User: Which surface of this bacterial anti-sigma factor antagonist does the minibinder cover?
Target: MQIAITQHDTIFVLAITGSVDSLNADELTQRFAASTSQGNVHLVADFSLVNYTSSAGLRSLLGAVKSCRLAGGDLRMAAVQPQVKRVLEIAGFTSILKIFPDVRHAVESFTEAA
Starting binder: MSAELRRLADELRALARDPEQRPAFKRQMRRFVELVKREVEGLSGPERERRLREAREGFQSFFPAFLEFHPEGPDVDDLFDEMVRLLALAD

Computed backbone of the complex, before any changes:
Amino acid sequence: MQIAITQHDTIFVLAITGSVDSLNADELTQRFAASTSQGNVHLVADFSLVNYTSSAGLRSLLGAVKSCRLAGGDLRMAAVQPQVKRVLEIAGFTSILKIFPDVRHAVESFTEAA
Amino acid sequence: MSAELRRLADELRALARDPEQRPAFKRQMRRFVELVKREVEGLSGPERERRLREAREGFQSFFPAFLEFHPEGPDVDDLFDEMVRLLALAD
């Protein structure tokens, strides 16, 4: 699993590549926590290259979204592949996370009133 | 959702919120998986789909809380994968 970060003004995009599982979910958790601890609380998780997630990956997303919202921000998802979106739906995460078709829409969602 | 499955989902919601109850949560989650399998066995078509969607609602009512209150351990990944595979049959 690889994580690359790009910045769009105050919005940070974490581009994640590969599978998210119990062996690497702690790294994802740490990268989210590093962003929020620096005051960057408007995050986009770009899942366009994520082909699998375990419950450990869901735990990481849940912790991050709660931390962002507590600080007045949010974590939003971009470009989730169909098989991963199915897992999110079944686990009840589509009512918790805002999901957008691509990074651009997710980023723009922070600059609109809504 | 059957009364038995509803009672089990209610129990799982309570166990999910108690970090000290991880082993009990695991046991009852396995029972939930097996009960769902048993209840849909011999069903087909729209009735099976409805029962699986109801079971999905039960699962959704307790599993995010479990992840929130049990921040460590991958010890339910196999049960999670099995549950997801089972509930995906509703579609």

Reply: A mostly helical patch, where the target's nonpolar L58, V87, I90, A91, F93 and I96 lie alongside its basic R59, K66 and R86. The binder meets it with helices 3 and 4 and their connecting loop. All structures and binding changes here are computed, not measured in a lab.

User: With the starting binder as the reference, could V84Y strengthen binding?

Reply: No, it likely reduces binding. On helix 4, tyrosine extends valine's contact with target I90 to R86 and V87, but binder Q60 loses its hydrogen bond to the target's I90 backbone. The bulky ring may disturb its neighbours.

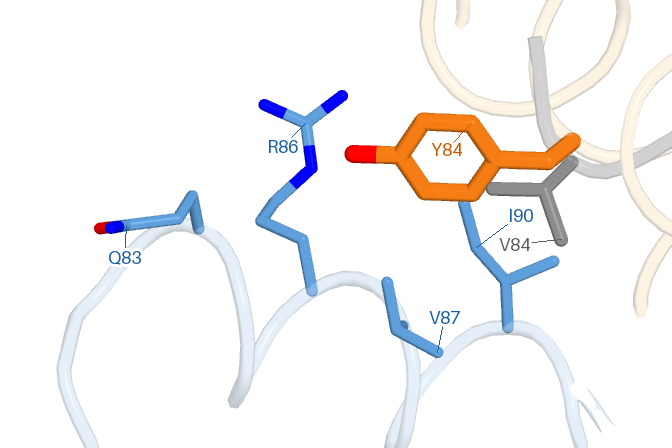
V84Y beside target R86, V87 and I90, with old side chains gray, new ones orange and target residues blue. Throughout, dashed lines are the polar contacts of just the one model drawn; the description keeps to bonds found in a majority of the models.

User: After Q60I+L67E+E68I, does the binder hold more or less tightly?

Reply: Much less tightly, the model suggests. On helix 3, position 60 loses its hydrogen bonds and position 68 its salt bridge to target K66. Binder E67 pairs with target R59 but abandons L58 and F93, plausibly a poor trade.

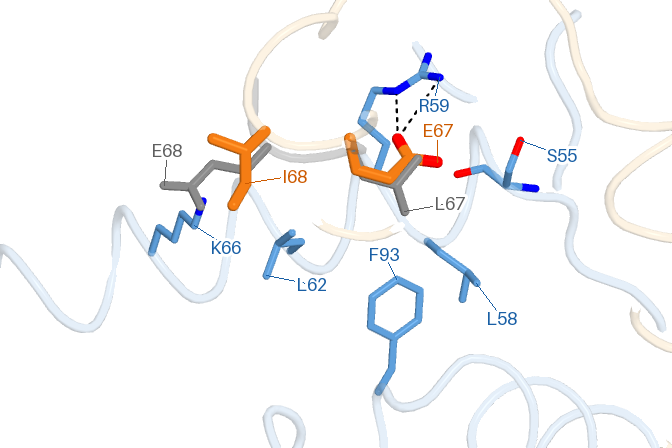
L67E and E68I near target L58, R59, K66 and F93.

User: Is G73D+F80M+V84F neutral for binding?

Reply: No, it's predicted to be very detrimental. Binder F80 rests against target S54, S55, L58, V87 and A91, whereas methionine keeps only S55. Loop residue 73 loses its backbone hydrogen bond to target R59, and binder F84's added contact with target V87 apparently cannot compensate.

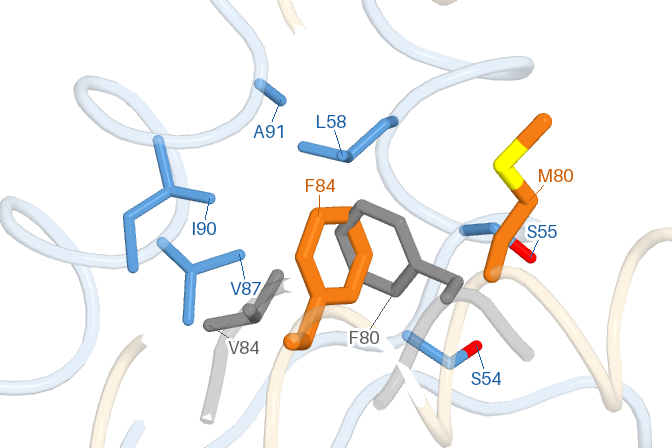
F80M and V84F near target S55, L58, V87 and I90.

User: Assume L67V+F80T+D91N were introduced. Is binding predicted to drop?

Reply: Yes, it's predicted to drop. The smaller side chains at 67 and 80 both lose target L58, probably leaving nonpolar surface poorly covered. Uncharged binder N91 also forfeits the salt bridge to target R86.

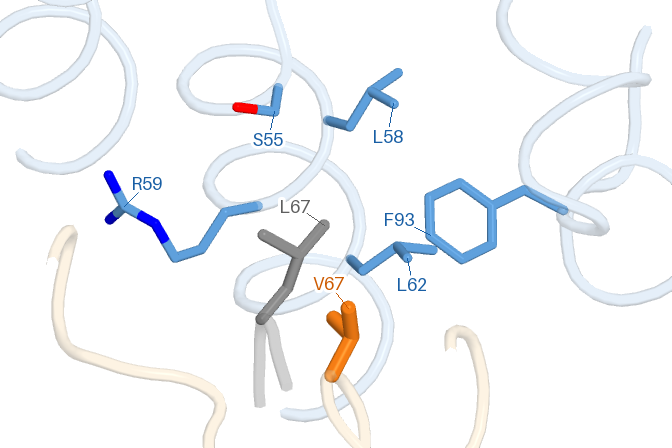
L67V near target L58, L62 and F93.

User: Determine whether binding rises after R56A+E68R+D91E.

Reply: No, predicted binding falls sharply. Binder A56 no longer reaches target I90, and the salt bridges to target K66 and R86 disappear. Arginine puts a positive charge near that lysine, while the longer acid at 91 may be misplaced.

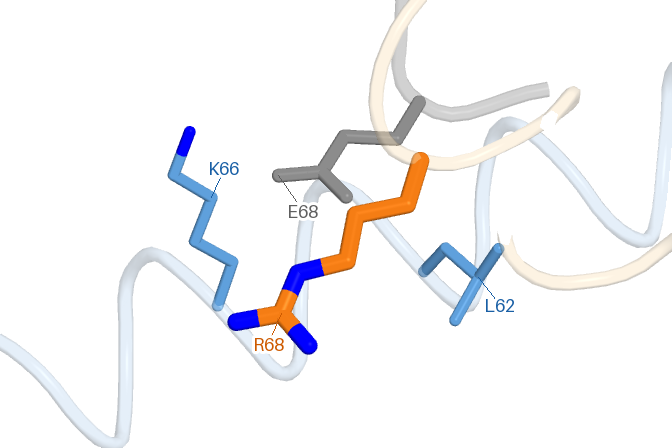
E68R near target L62 and K66.

User: Could F63A boost binding?

Reply: Yes, it likely does, and this design becomes the reference. On helix 3, phenylalanine lies against target S55, while alanine touches A91 instead. Some neighbouring contacts go, but the backbones of binder L67 and P71 gain hydrogen bonds to target R59. Removing the ring may let the helix settle better.

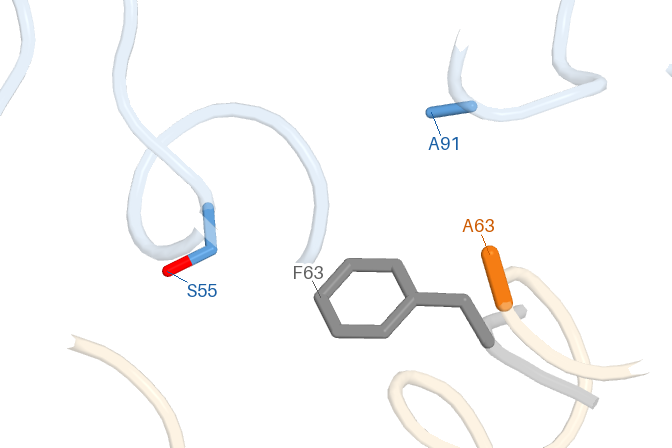
F63A near target S55 and A91.

User: Does V33I make binding tighter or weaker?

Reply: Apparently neither; predicted binding looks unchanged, so the reference keeps valine. Neither side chain at this helix 2 position makes lasting contact with the target.

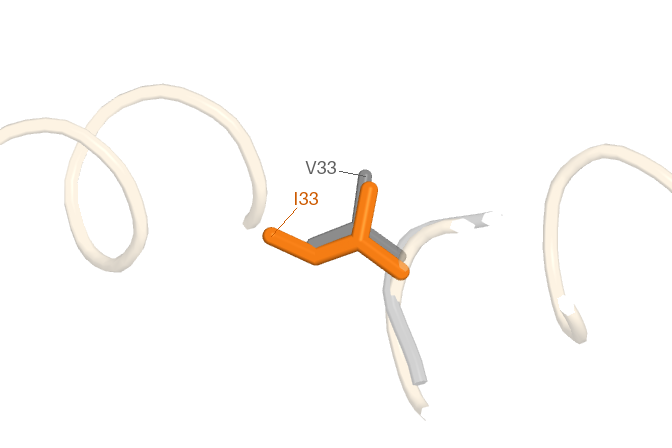
V33I, with no target residue close enough to draw.

User: Is L67M+E72H+D81E a neutral change?

Reply: No, it's computed to be strongly detrimental. Methionine keeps leucine's partners, histidine removes an acid near target D26, and binder E81 exchanges a hydrogen bond to target S55 for one to Y52. Binder F80 loses target L58 and binder P71 its bond to target R59, which may outweigh those modest adjustments.

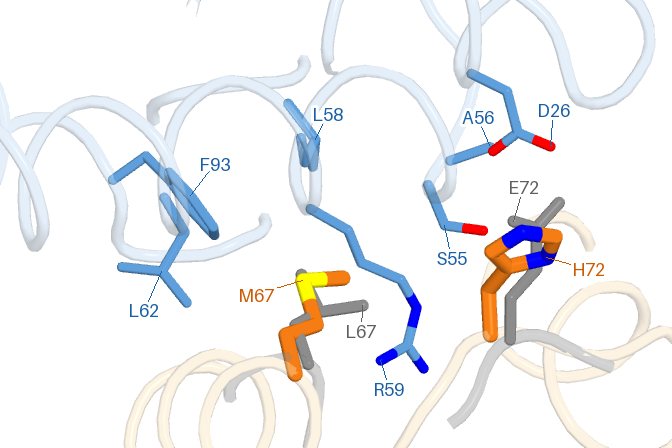
L67M and E72H near target D26, L58, R59 and F93.

User: Suppose R56E+P64I+E68D goes in. Should binding drop?

Reply: No, it's predicted to rise, and the reference takes on all three helix 3 substitutions. Binder E56 keeps touching target I90 and adds a salt bridge to R86. Isoleucine extends proline's contacts with target G92 and I96 to L62 and F93. Binder D68 retains the bridge to target K66 and also touches L62. Charge pairing and fuller nonpolar coverage could both help, but their shares are unresolved.

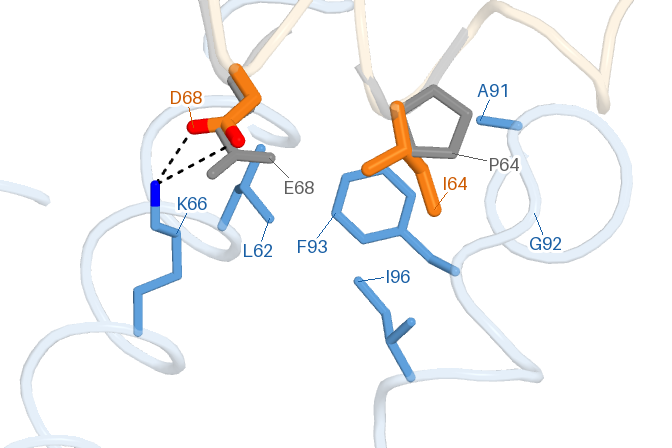
P64I and E68D near target L62, K66, F93 and I96.

User: Determine whether binding rises with F66D.

Reply: No, it falls steeply in the prediction. Phenylalanine on helix 3 only grazes target R59, and aspartate forms a salt bridge with it. However, binder L67 and P71 lose their backbone bonds to that arginine. The acid may draw it away, or the ring may be needed to support the binder's fold.

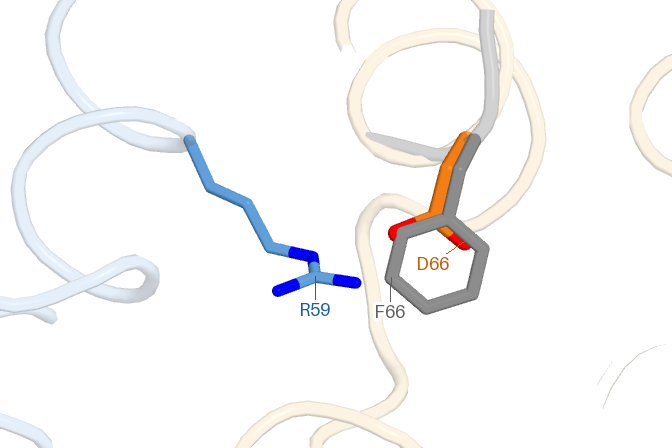
F66D beside target R59.

User: Could F59S+D68L+P71L improve binding?

Reply: No, it likely weakens binding greatly. Serine swaps the ring's packing against target I90 for a hydrogen bond to its backbone. The leucines keep some contact but give up the salt bridge to target K66 and a backbone bond to R59, polar links that packing seemingly cannot replace here.

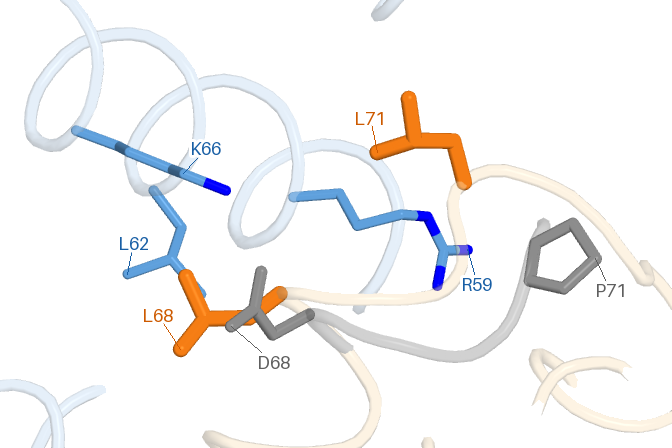
D68L and P71L near target R59, L62 and K66.

User: After F25V+L67F+E72D, is binding stronger or weaker?

Reply: Far weaker, by prediction. Position 25, on helix 2, has no stable target contact either way. Binder F67 adds target S55 and L62, but binder I64 and D68 both lose that leucine, suggesting crowding. The shorter acid at loop position 72 hardly reaches target R59.

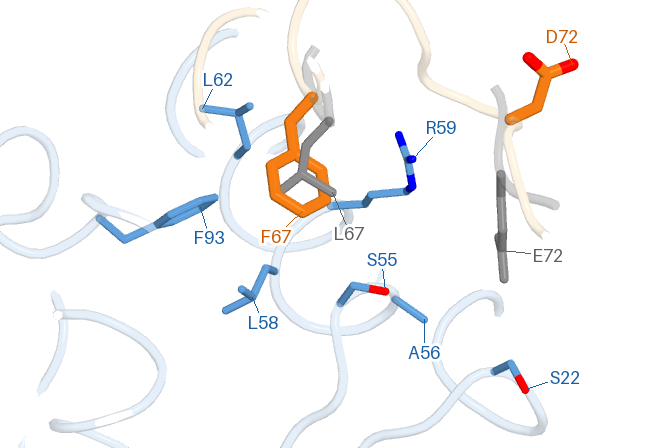
L67F and E72D near target S55, R59, L62 and F93.

User: Is Q60L neutral?

Reply: Yes, it's predicted to be about neutral, and the reference keeps glutamine. Leucine trades a hydrogen bond to the backbone of target E89 for packing against G92, so that bond appears dispensable.

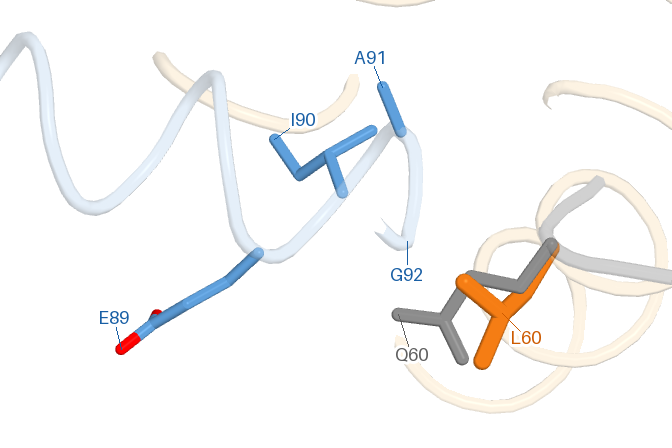
Q60L near target E89 and G92.

User: With P71Q, is binding expected to drop?

Reply: Yes, a drop is expected. Proline's backbone hydrogen-bonds to target R59, which glutamine scarcely contacts. Proline's rigidity may hold the loop in the shape that bond needs.

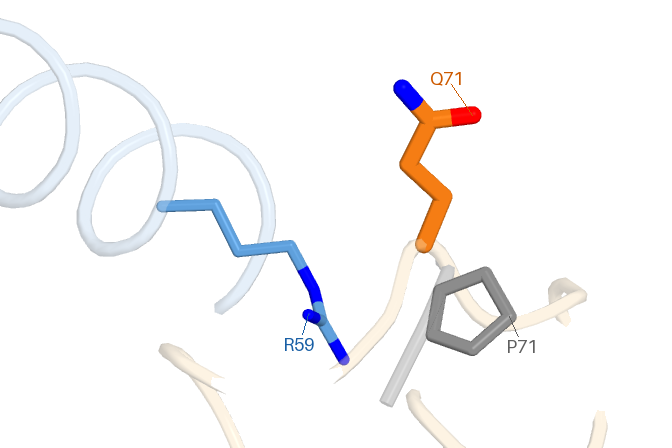
P71Q beside target R59.

User: Determine whether E49R+L67F+E72D raises binding.

Reply: No, computed binding falls a long way. Position 49, on helix 3, stays clear of the target. Binder D72 now forms a salt bridge with target R59, but binder P71 loses its bond there, and binder I64 again loses target L62. The recurring L67F+E72D pair is suspect, though neither is tested alone.

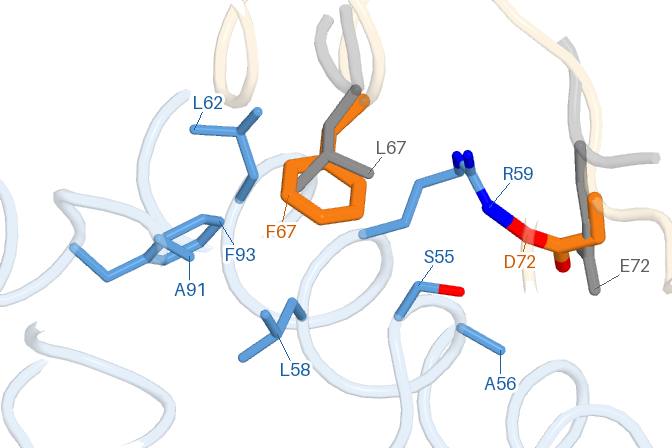
L67F and E72D near target A56, L58, R59 and F93.

User: Could E56K+L67R+V84Y boost binding?

Reply: No, it likely cuts binding severely, and the binder shifts position. Lysine loses the salt bridge to target R86, while arginine leaves target L58 and R59 and bonds to the A91 backbone. Tyrosine spreads over more surface, but added positive charge probably suits this basic patch poorly.

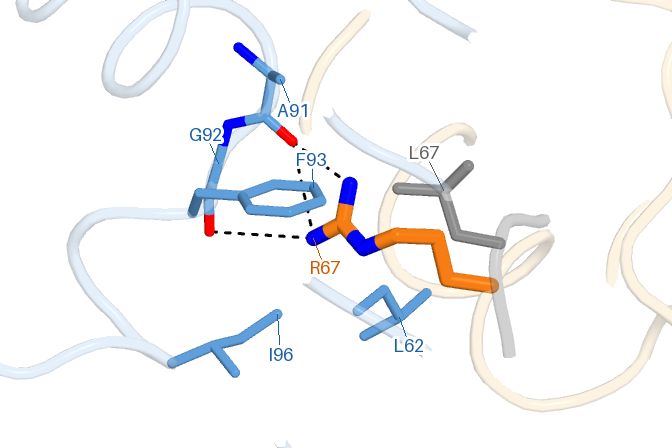
L67R near target L62, A91 and F93, with the old binder laid onto the new pose.

User: After E56W+L67E+D77N, does it bind more or less tightly?

Reply: Much less tightly, the prediction suggests, with a placement too uncertain to read contacts from. The substitutions remove the acids that pair with target R86 and R59 and put a charge where leucine covers target L58 and F93. Any of these could contribute.

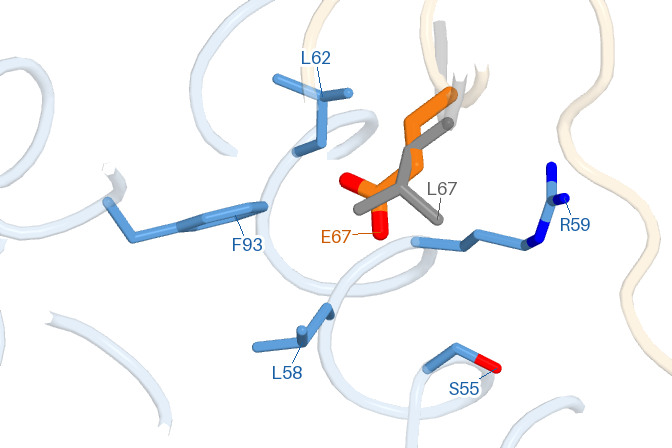
L67E near target L58, R59 and F93, with the variant laid onto the reference's pose.

User: Is D68W+L87W+D91V neutral for binding?

Reply: No, it's modelled as highly detrimental. The tryptophans touch the same partners as before, target L62 and K66 from position 68 and target I90 from 87. Losing the salt bridges from binder D68 to target K66 and binder D91 to target R86 is a plausible cause.

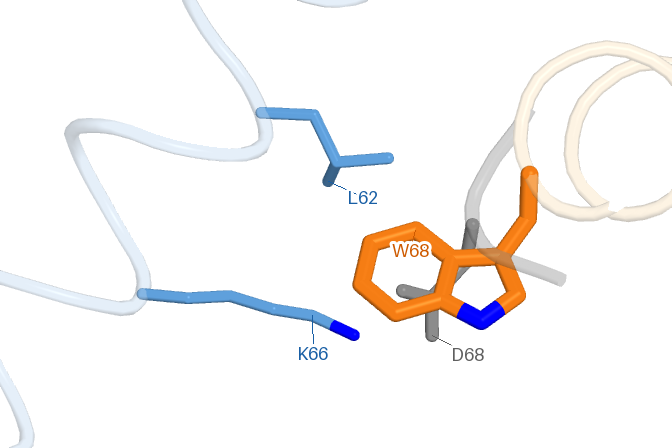
D68W near target L62 and K66.

User: Assume L67E alone. Is binding predicted to drop?

Reply: Yes, it's predicted to drop sharply. Glutamate leaves target L58, R59 and F93, touching L62 and bonding through its backbone to K66 instead. This trial isolates the substitution, and suggests that a charge cannot replace leucine on this nonpolar surface.

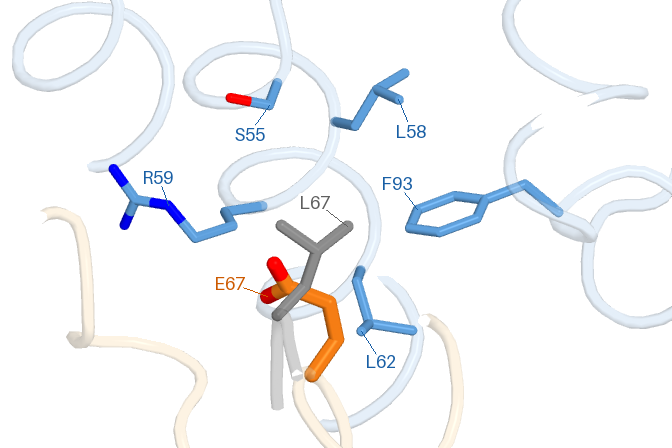
L67E near target L58, R59, L62 and F93.

User: Which design is best overall, and what does this target want?

Reply: The reference carrying R56E+F63A+P64I+E68D, which has a confidently modelled interface and is predicted to bind far better than the start.
Final binder: MSAELRRLADELRALARDPEQRPAFKRQMRRFVELVKREVEGLSGPERERRLREAEEGFQSFAIAFLDFHPEGPDVDDLFDEMVRLLALAD

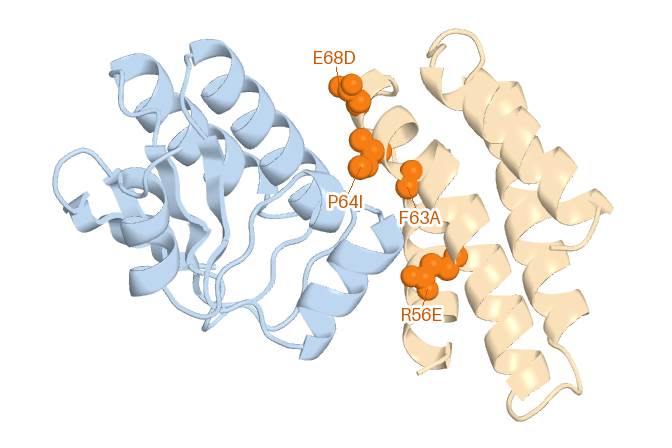
The final complex, target pale blue and binder pale orange, with side chains that differ from the start as orange spheres.

The predictions favor a close-fitting nonpolar centre. On the binder, that means leucine at 67 against target L58 and F93, a small residue at 63, and valine over tyrosine at 84. Binder I64, F59 and F80 extend this packing, although they change only in combinations.

Around that centre, they favor acids at binder 56 and 91 for target R86, 68 for target K66 and 77 for target R59, again on evidence from combined substitutions. Binder F66 and P71 are worth keeping, apparently to preserve backbone bonds to target R59, while positions 33 and 60 tolerate the alternatives tried.

They argue against charge at 67, excess bulk in the centre, and basic residues facing the target's own. A new salt bridge or a wider contact is no guarantee of better predicted binding when it displaces existing interactions.